User: How does a small protein grip a surface where strand backbone needs hydrogen-bond partners, greasy side chains need cover, and charged groups lie close by? The site is on ToxA from Xenorhabdus szentirmaii, and the starting design is a 69-residue minibinder.

Target: MIAVAKKKSEQAGDNIEFHVRNVSEMESFGKFDIIVAVFLLPYSQSTEELEHMFQVAANHLNPSGKLVVYTVSPDYQLTLGNVENYGVRFLREEPWLNGFRCHAEFLSTPPTLFTCYRWSRENYETAIKKAGFNHYRWEKPIVADSEIERYPAVFWDSYLNNCAHIGLVCQF

Starting binder: MSKLERVKKRLEQVEERIGDYEEFREARILIRELTKDPEFLRIIAEAAADKNGFLIPIGKNAAIKLRLF

Structure prediction before any mutation:
């Protein structure tokens, strides 16, 4: 699969490179200005794995680079409503290593079941600091003013109060 | 073209290159939803500033390298 995508990109000359390697094992993968980890970190099934993934990111950033994370919000509460985000529905959860192990499905036809982890803010911030990031900022979703005006305020209350995703920007 | 629109366009190109292969369906769905999320695009555009070299991990065994411009 990735080899086919790589061939399509090379034929188009669009400066998109696909690499099939274990990212944690790549010593010569290079350095980047921006690393974008989107719903990748919730697949870490232990705090050690979470910490390792932050270290891998730190090892592949230029000194002025930034890690941008989009992840399952530590503040999300399944009991306050099931908000479908990015084609995912959360079904149940149990406590796991100061966070939660989540059981979810992709809203495909047929649905695909999977497991992911909603790590606590403490879990993330420990991993951030251990990797040597000196600055980080959580970025809550913001709905544009034009979108707010299109719908009643009650429509947005659940979304804004219990959003299942959050951004995180880390830098040295 | 704004930085936000440029980020959106580059992600759409990534989605197209991934295609319909089943083992990448989750990644393709994710990238498609990202192009519709103006807050995500704003965060990336602001974080990128004048930088250009991007890495997007896809699971633990693959990554995408791209230039924004």
């Amino acid at each position: 699969m990735i080899a086919v995508a790589k061939k399509k990109s090379e034929q188009a000359g669009d400066n998109i490179e696909f690499h099939v390697r274990n990212v944690s094992e790549m010593e010569s993968f290079g350095k980047f200005d921006i690393i974008v980890a989107v719903f990748l970190l919730p697949y870490s099934q232990s705090t050690e794995e979470l910490e390792h993934m932050f270290q891998v990111a730190a090892n592949h950033l230029n000194p002025s680079g930034k890690l941008v994370v989009y992840t399952v919000s530590p503040d999300y509460q399944l009991t306050l409503g099931n908000v479908e985000n990015y084609g995912v529905r959360f079904l149940r959860e149990e406590p796991w290593l100061n966070g939660f192990r989540c059981h979810a499905e992709f809203l495909s036809t047929p649905p695909t079941l999977f497991t992911c982890y909603r790590w606590s803010r403490e879990n993330y911030e420990t991993a951030i600091k251990k990797a040597g990031f000196n600055h980080y900022r959580w970025e809550k979703p913001i709905v544009a003013d034009s979108e707010i005006e299109r719908y009643p305020a009650v429509f947005w209350d659940s979304y804004l109060n219990n959003c299942a995703h959050i951004g995180l920007v880390c830098q040295f | 073209m704004s930085k936000l629109e440029r980020v959106k366009k580059r992600l759409e190109q990534v989605e197209e290159r991934i295609g319909d292969y089943e083992e990448f369906r989750e990644a393709r769905i994710l990238i498609r939803e990202l192009t519709k999320d103006p807050e995500f695009l704003r965060i990336i555009a602001e974080a990128a500033a004048d930088k250009n070299g991007f890495l997007i991990p896809i699971g633990k065994n693959a990554a995408i390298k791209l230039r924004l411009f």

Model: The design pairs its strands with the target's and lays helices over the neighboring side chains. All structures and effects here come from computed predictions, not measurements.

User: Binder A62 pairs its backbone with target R21. Assume A62→S is introduced. Is binding predicted to drop?

Model: Yes, it's predicted to drop. Serine keeps the pairing, while binder R25 loses a hydrogen bond to target S108. The local contacts don't explain the decline.

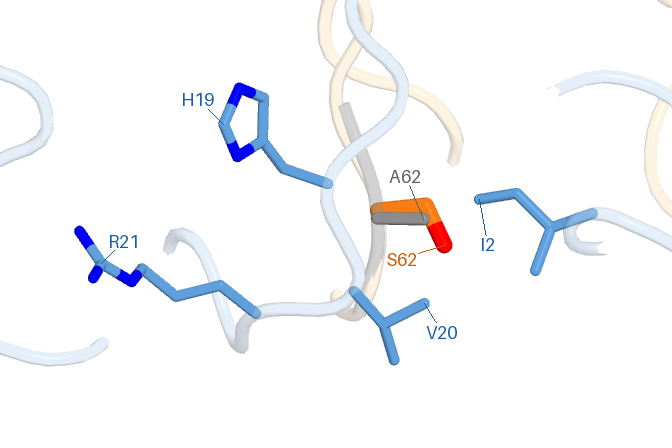
A62→S near target H19, V20 and R21, with the old side chain gray, the new one orange and target residues blue. Only one of the repeated predictions is pictured each time, with dashes for its possible hydrogen bonds; the text counts only contacts that most of the models share.

User: Binder R17 forms a salt bridge with target D14 and rests against K8, S9 and F18. Is R17→N likely to strengthen binding?

Model: No, it probably weakens it greatly, and no reliable pose emerges. Asparagine presumably lacks the reach and charge to bridge to D14.

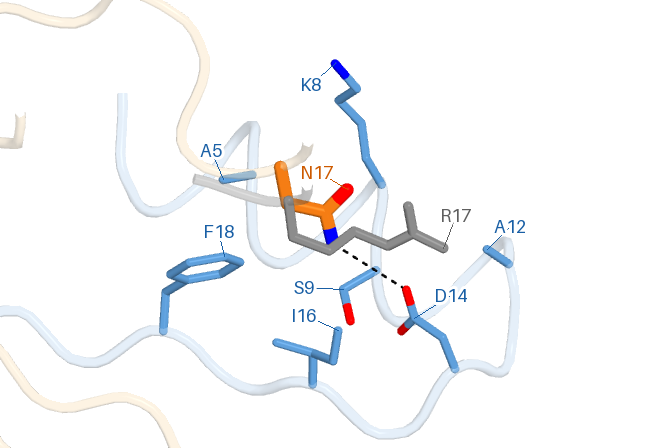
R17→N with target K8, S9, D14 and F18.

User: Binder I43 touches target E139 and V169, while binder K51 and G59 graze target D33 and L40, respectively. True or false: I43→M + K51→N + G59→Y would boost affinity.

Model: False; predicted affinity goes down. Y59 reaches target Y43 and N51 still grazes D33, but M43 loses V169. That lost packing may matter, though the mutations can't be separated.

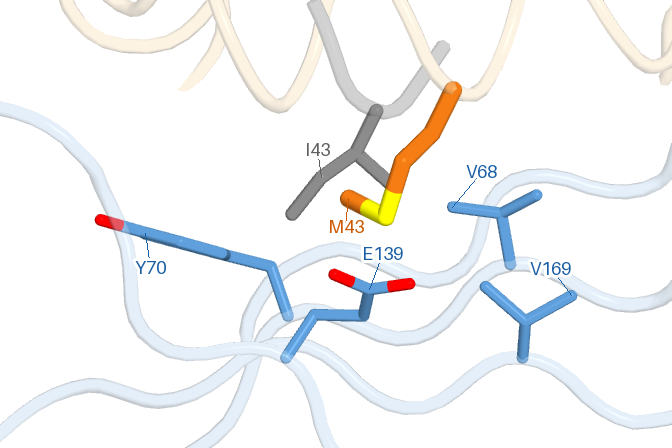
I43→M with target E139 and V169.

User: Binder Y21 lies against target M1 and V4. Could Y21→F give a tighter hold?

Model: No, the modelled hold stays similar. Phenylalanine keeps both contacts, suggesting the hydroxyl adds little in this design. The starting binder remains the best design so far.

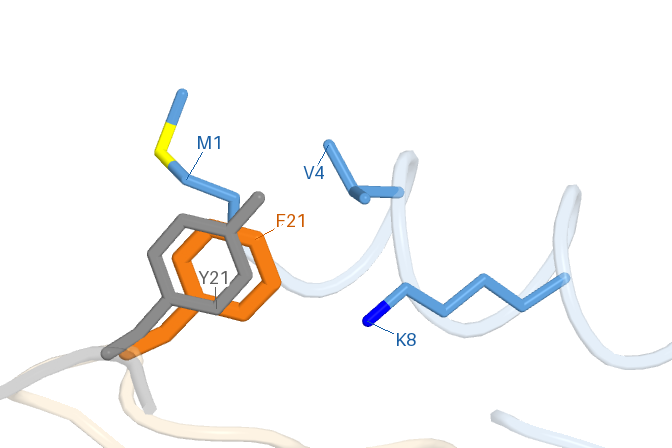
Y21→F near target M1, V4 and K8, with the old binder laid onto the new pose.

User: Binder R17 bridges to target D14, I43 meets target E139 and V169, and I44 meets target V36. With R17→E + I43→E + I44→V, is binding predicted to drop?

Model: Yes, sharply, with no dependable pose. The new glutamates may be repelled by D14 and E139, though no single mutation can be blamed.

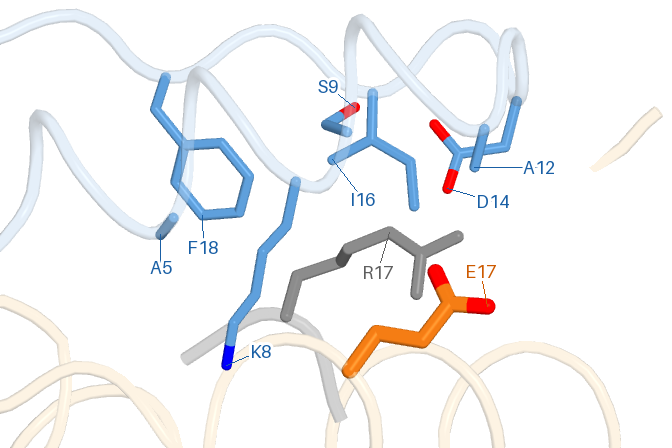
R17→E near target K8, D14 and F18, with the variant laid onto the earlier pose.

User: Binder G53 only brushes target F32, D33 and I34. Binder L55 pairs with target I34 and V36 and nestles against F29, F32 and I35. Is G53→R + L55→I likely to strengthen binding?

Model: Yes, likely by a wide margin, making this the best design so far. R53 pairs with the backbone of D33 and I34, covers F32 and hydrogen-bonds to the backbone of target K31. I55 keeps leucine's contacts and adds target M26. Both residues favor strands more than their predecessors, so together they may firm up the shared sheet.

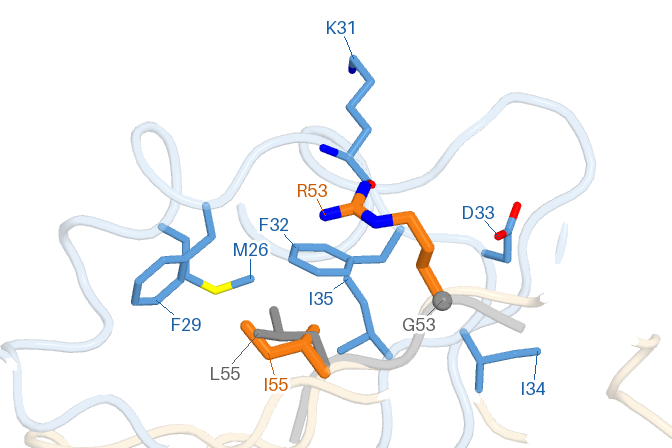
G53→R + L55→I with target M26, F29, K31, F32, D33 and I34.

User: Besides those R53 contacts, binder F40 sits on target V36, V38 and Y70, and binder L66 on target I16. True or false: F40→M + R53→M + L66→F would boost affinity.

Model: False; computed affinity falls steeply. M53 keeps F32 but loses the hydrogen bonds, M40 keeps Y70 and trades the valines for target G167, and F66 stays on I16. Poorer pairing and packing could both contribute.

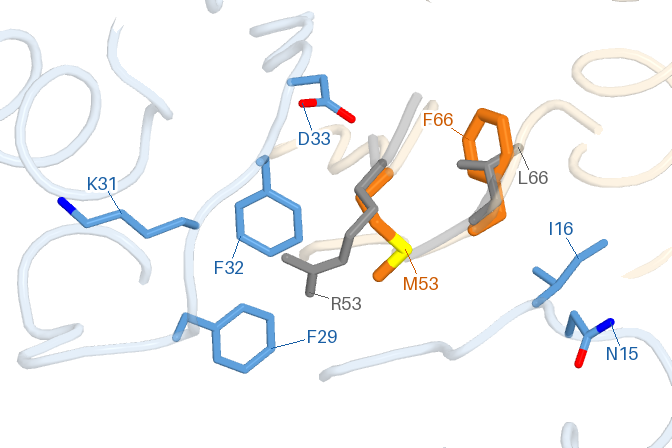
R53→M + L66→F with target I16, K31, F32 and D33.

User: Binder E46 sits near the like charge of target E139. Could E46→P give a tighter hold?

Model: No, a much looser one is predicted. P46 makes no stable target contact, and binder F54 loses target V36. Proline probably distorts the helix, outweighing any relief from repulsion.

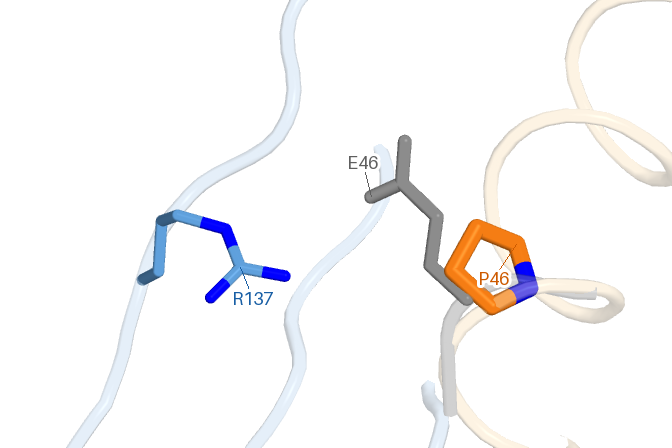
E46→P near target R137.

User: Binder R42 forms a salt bridge with target E139, and binder I56 leans on target V36. Assume R42→K + I56→L is introduced. Is binding predicted to drop?

Model: Yes, heavily, and the pose becomes uncertain. Both swaps look mild, but arginine's hydrogen-bonding geometry or isoleucine's strand-friendly branching may matter.

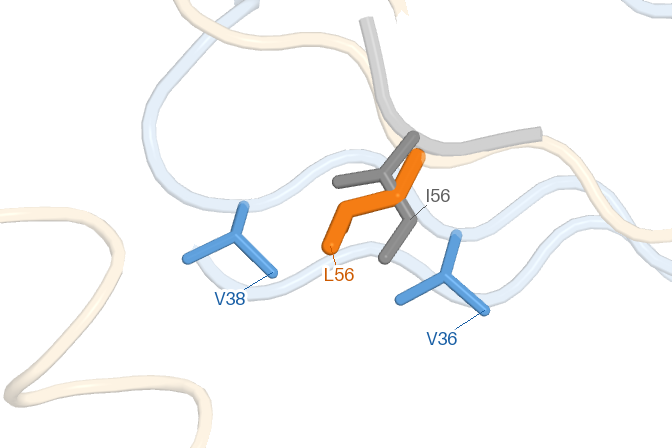
I56→L with target V36 and V38.

User: Binder E33 contacts target Y86, A48 skims target I34, and L66 touches target I16. Is E33→W + A48→L + L66→T likely to strengthen binding?

Model: No, it probably weakens it severely. Without a trustworthy pose, crowding by tryptophan or leucine is only a guess.

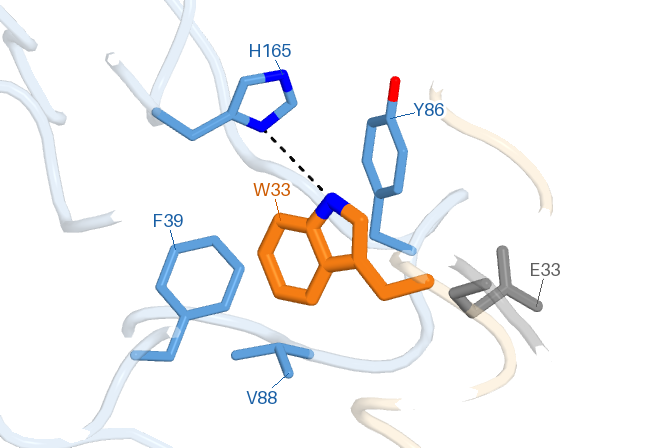
E33→W with target F39, Y86, V88 and H165.

User: Binder V14 rests on target I16, E23 grazes target A3 and V20, and I43 now meets target V68 and E139. True or false: V14→Y + E23→D + I43→V would boost affinity.

Model: False; predicted affinity plunges, and no convincing pose forms. Tyrosine may be too bulky or valine too short, but the cause is unresolved.

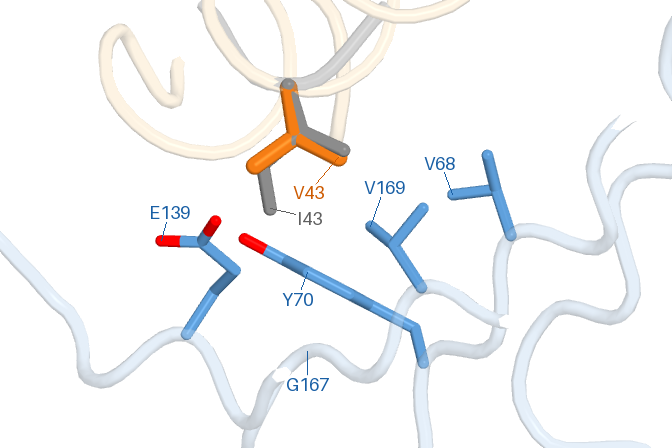
I43→V near target V68, E139 and V169, with the variant laid onto the earlier pose.

User: Binder E33 lies on target Y86, F54 on target I34 and V36, and P57 on target V23 and L40. Could E33→K + F54→A + P57→L give a tighter hold?

Model: Yes, a tighter hold is predicted, and this becomes the best design so far. K33 keeps Y86 and adds a salt bridge to target E84, while A54 makes only glancing contact. L57 adds target I35 and pairs with V36 and V38, and binder G59 also pairs with V38. Leucine supplies the backbone NH that proline lacks, plausibly extending the sheet, though the credit belongs to the set.

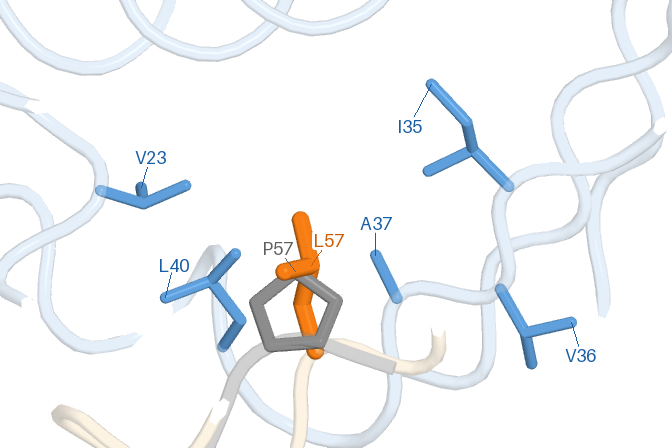
P57→L with target V23, I35, V36 and L40.

User: Binder L30 covers target F39 and Y86, I43 meets target V68 and E139, and I55, paired with the target strand, touches F29, F32 and I35. With L30→A + I43→Y + I55→V, is binding predicted to drop?

Model: Yes, substantially. Y43 gains a hydrogen bond to E139, but A30 trades Y86 for target V38, and V55 keeps its pairing while losing F29. The smaller side chains may leave greasy surfaces underfilled.

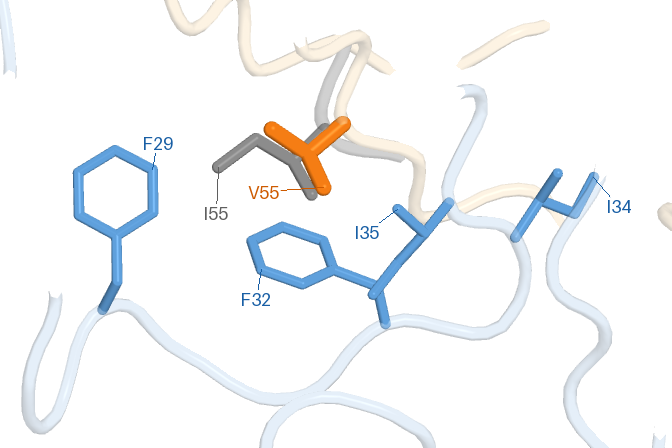
I55→V with target F29, F32 and I35.

User: Binder L34 sits against target V38, Y70 and Y86. Is L34→V likely to strengthen binding?

Model: Yes, likely, and it is carried forward as the best design so far. Valine keeps V38 and Y70 but gives up Y86. Binder L30 gains target F106, and binder Y21 hydrogen-bonds to the backbone of target A5. The smaller residue may let the helices settle differently.

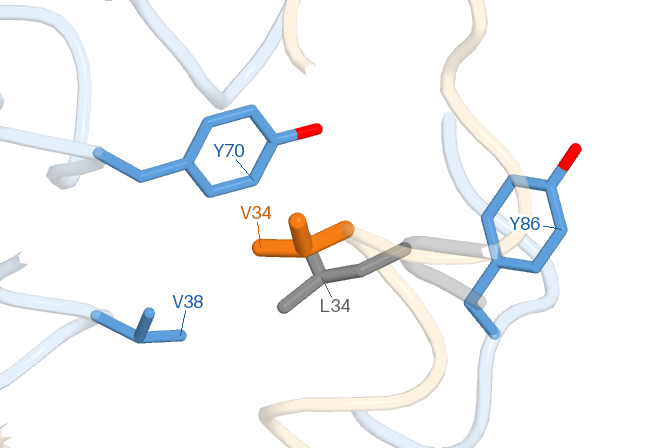
L34→V with target V38, Y70 and Y86.

User: Binder K33 now lies along target F39, Y86 and V88. Binder R53 still bonds to target K31, covers F32 and pairs with D33 and I34. True or false: K33→R + R53→E would boost affinity.

Model: False; predicted affinity stays level, so neither mutation is kept. R33 touches target Y70 and Y86 and hydrogen-bonds to Y159. E53 loses K31 and F32 but keeps the pairing. Backbone bonds may be what counts at 53, unless the two effects cancel.

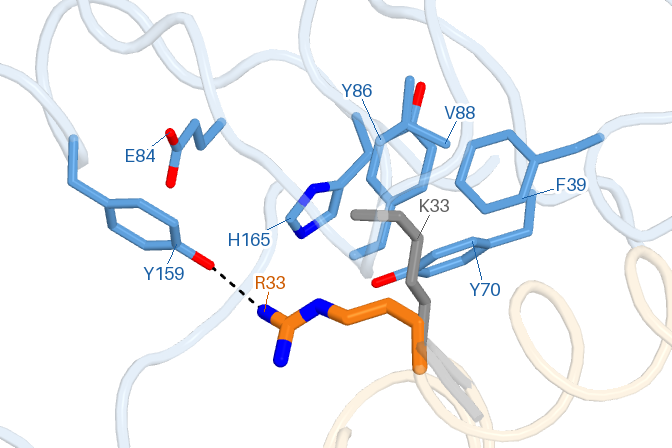
K33→R with target F39, Y70, Y86, V88 and Y159.

User: Binder Y21 bonds to target A5 and lies against A5, K8 and F18, while binder L66 just brushes target N15 and I16. Could Y21→S + L66→F give a tighter hold?

Model: No, the predicted hold is far looser, with no credible pose. Losing the ring at 21 is a plausible cause, since phenylalanine was tolerated there earlier, but L66→F also appears in another sharply weaker variant.

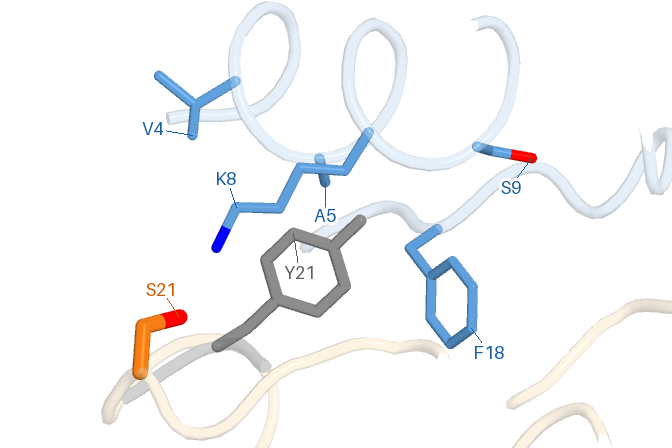
Y21→S near target A5, K8 and F18, with the variant laid onto the earlier pose.

User: Which design is best overall, and what does this target want?

Model: The best carries E33→K + L34→V + G53→R + F54→A + L55→I + P57→L, and is predicted to bind far better than the start, with a confidently modelled interface.

Final binder: MSKLERVKKRLEQVEERIGDYEEFREARILIRKVTKDPEFLRIIAEAAADKNRAIILIGKNAAIKLRLF

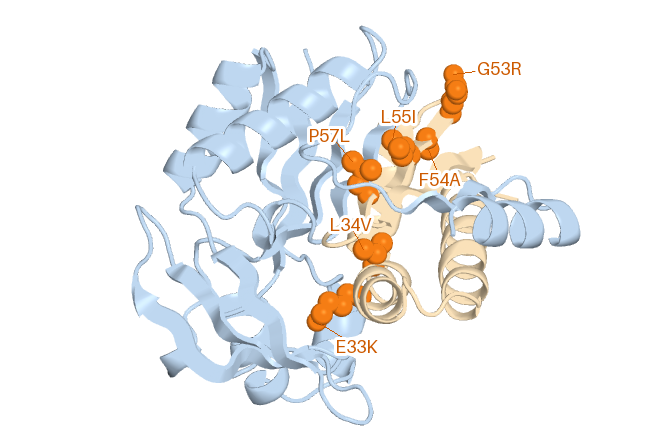
The final complex, target pale blue and binder pale orange, with side chains that differ from the start as orange spheres.

The predictions favor backbone pairing on both sides of the binder's hairpin: positions 53 to 59 along target D33 to V38, and 61 to 65 along target E17 to R21. They favor sizable aliphatic side chains at binder 55 and 57, covering target F29, F32, I35 and L40, though that evidence comes from combined mutations.

On the binder's helices, they favor arginine at 17 for target D14 and valine over leucine at 34 against target V38 and Y70. More tentatively, they favor a ring at 21, a long basic residue at 33 beside target Y86, and keeping L30, F40 and I43 for packing. They argue against proline within the helix at 46 or the strand at 57, serine at 62, and a short neutral residue at 17.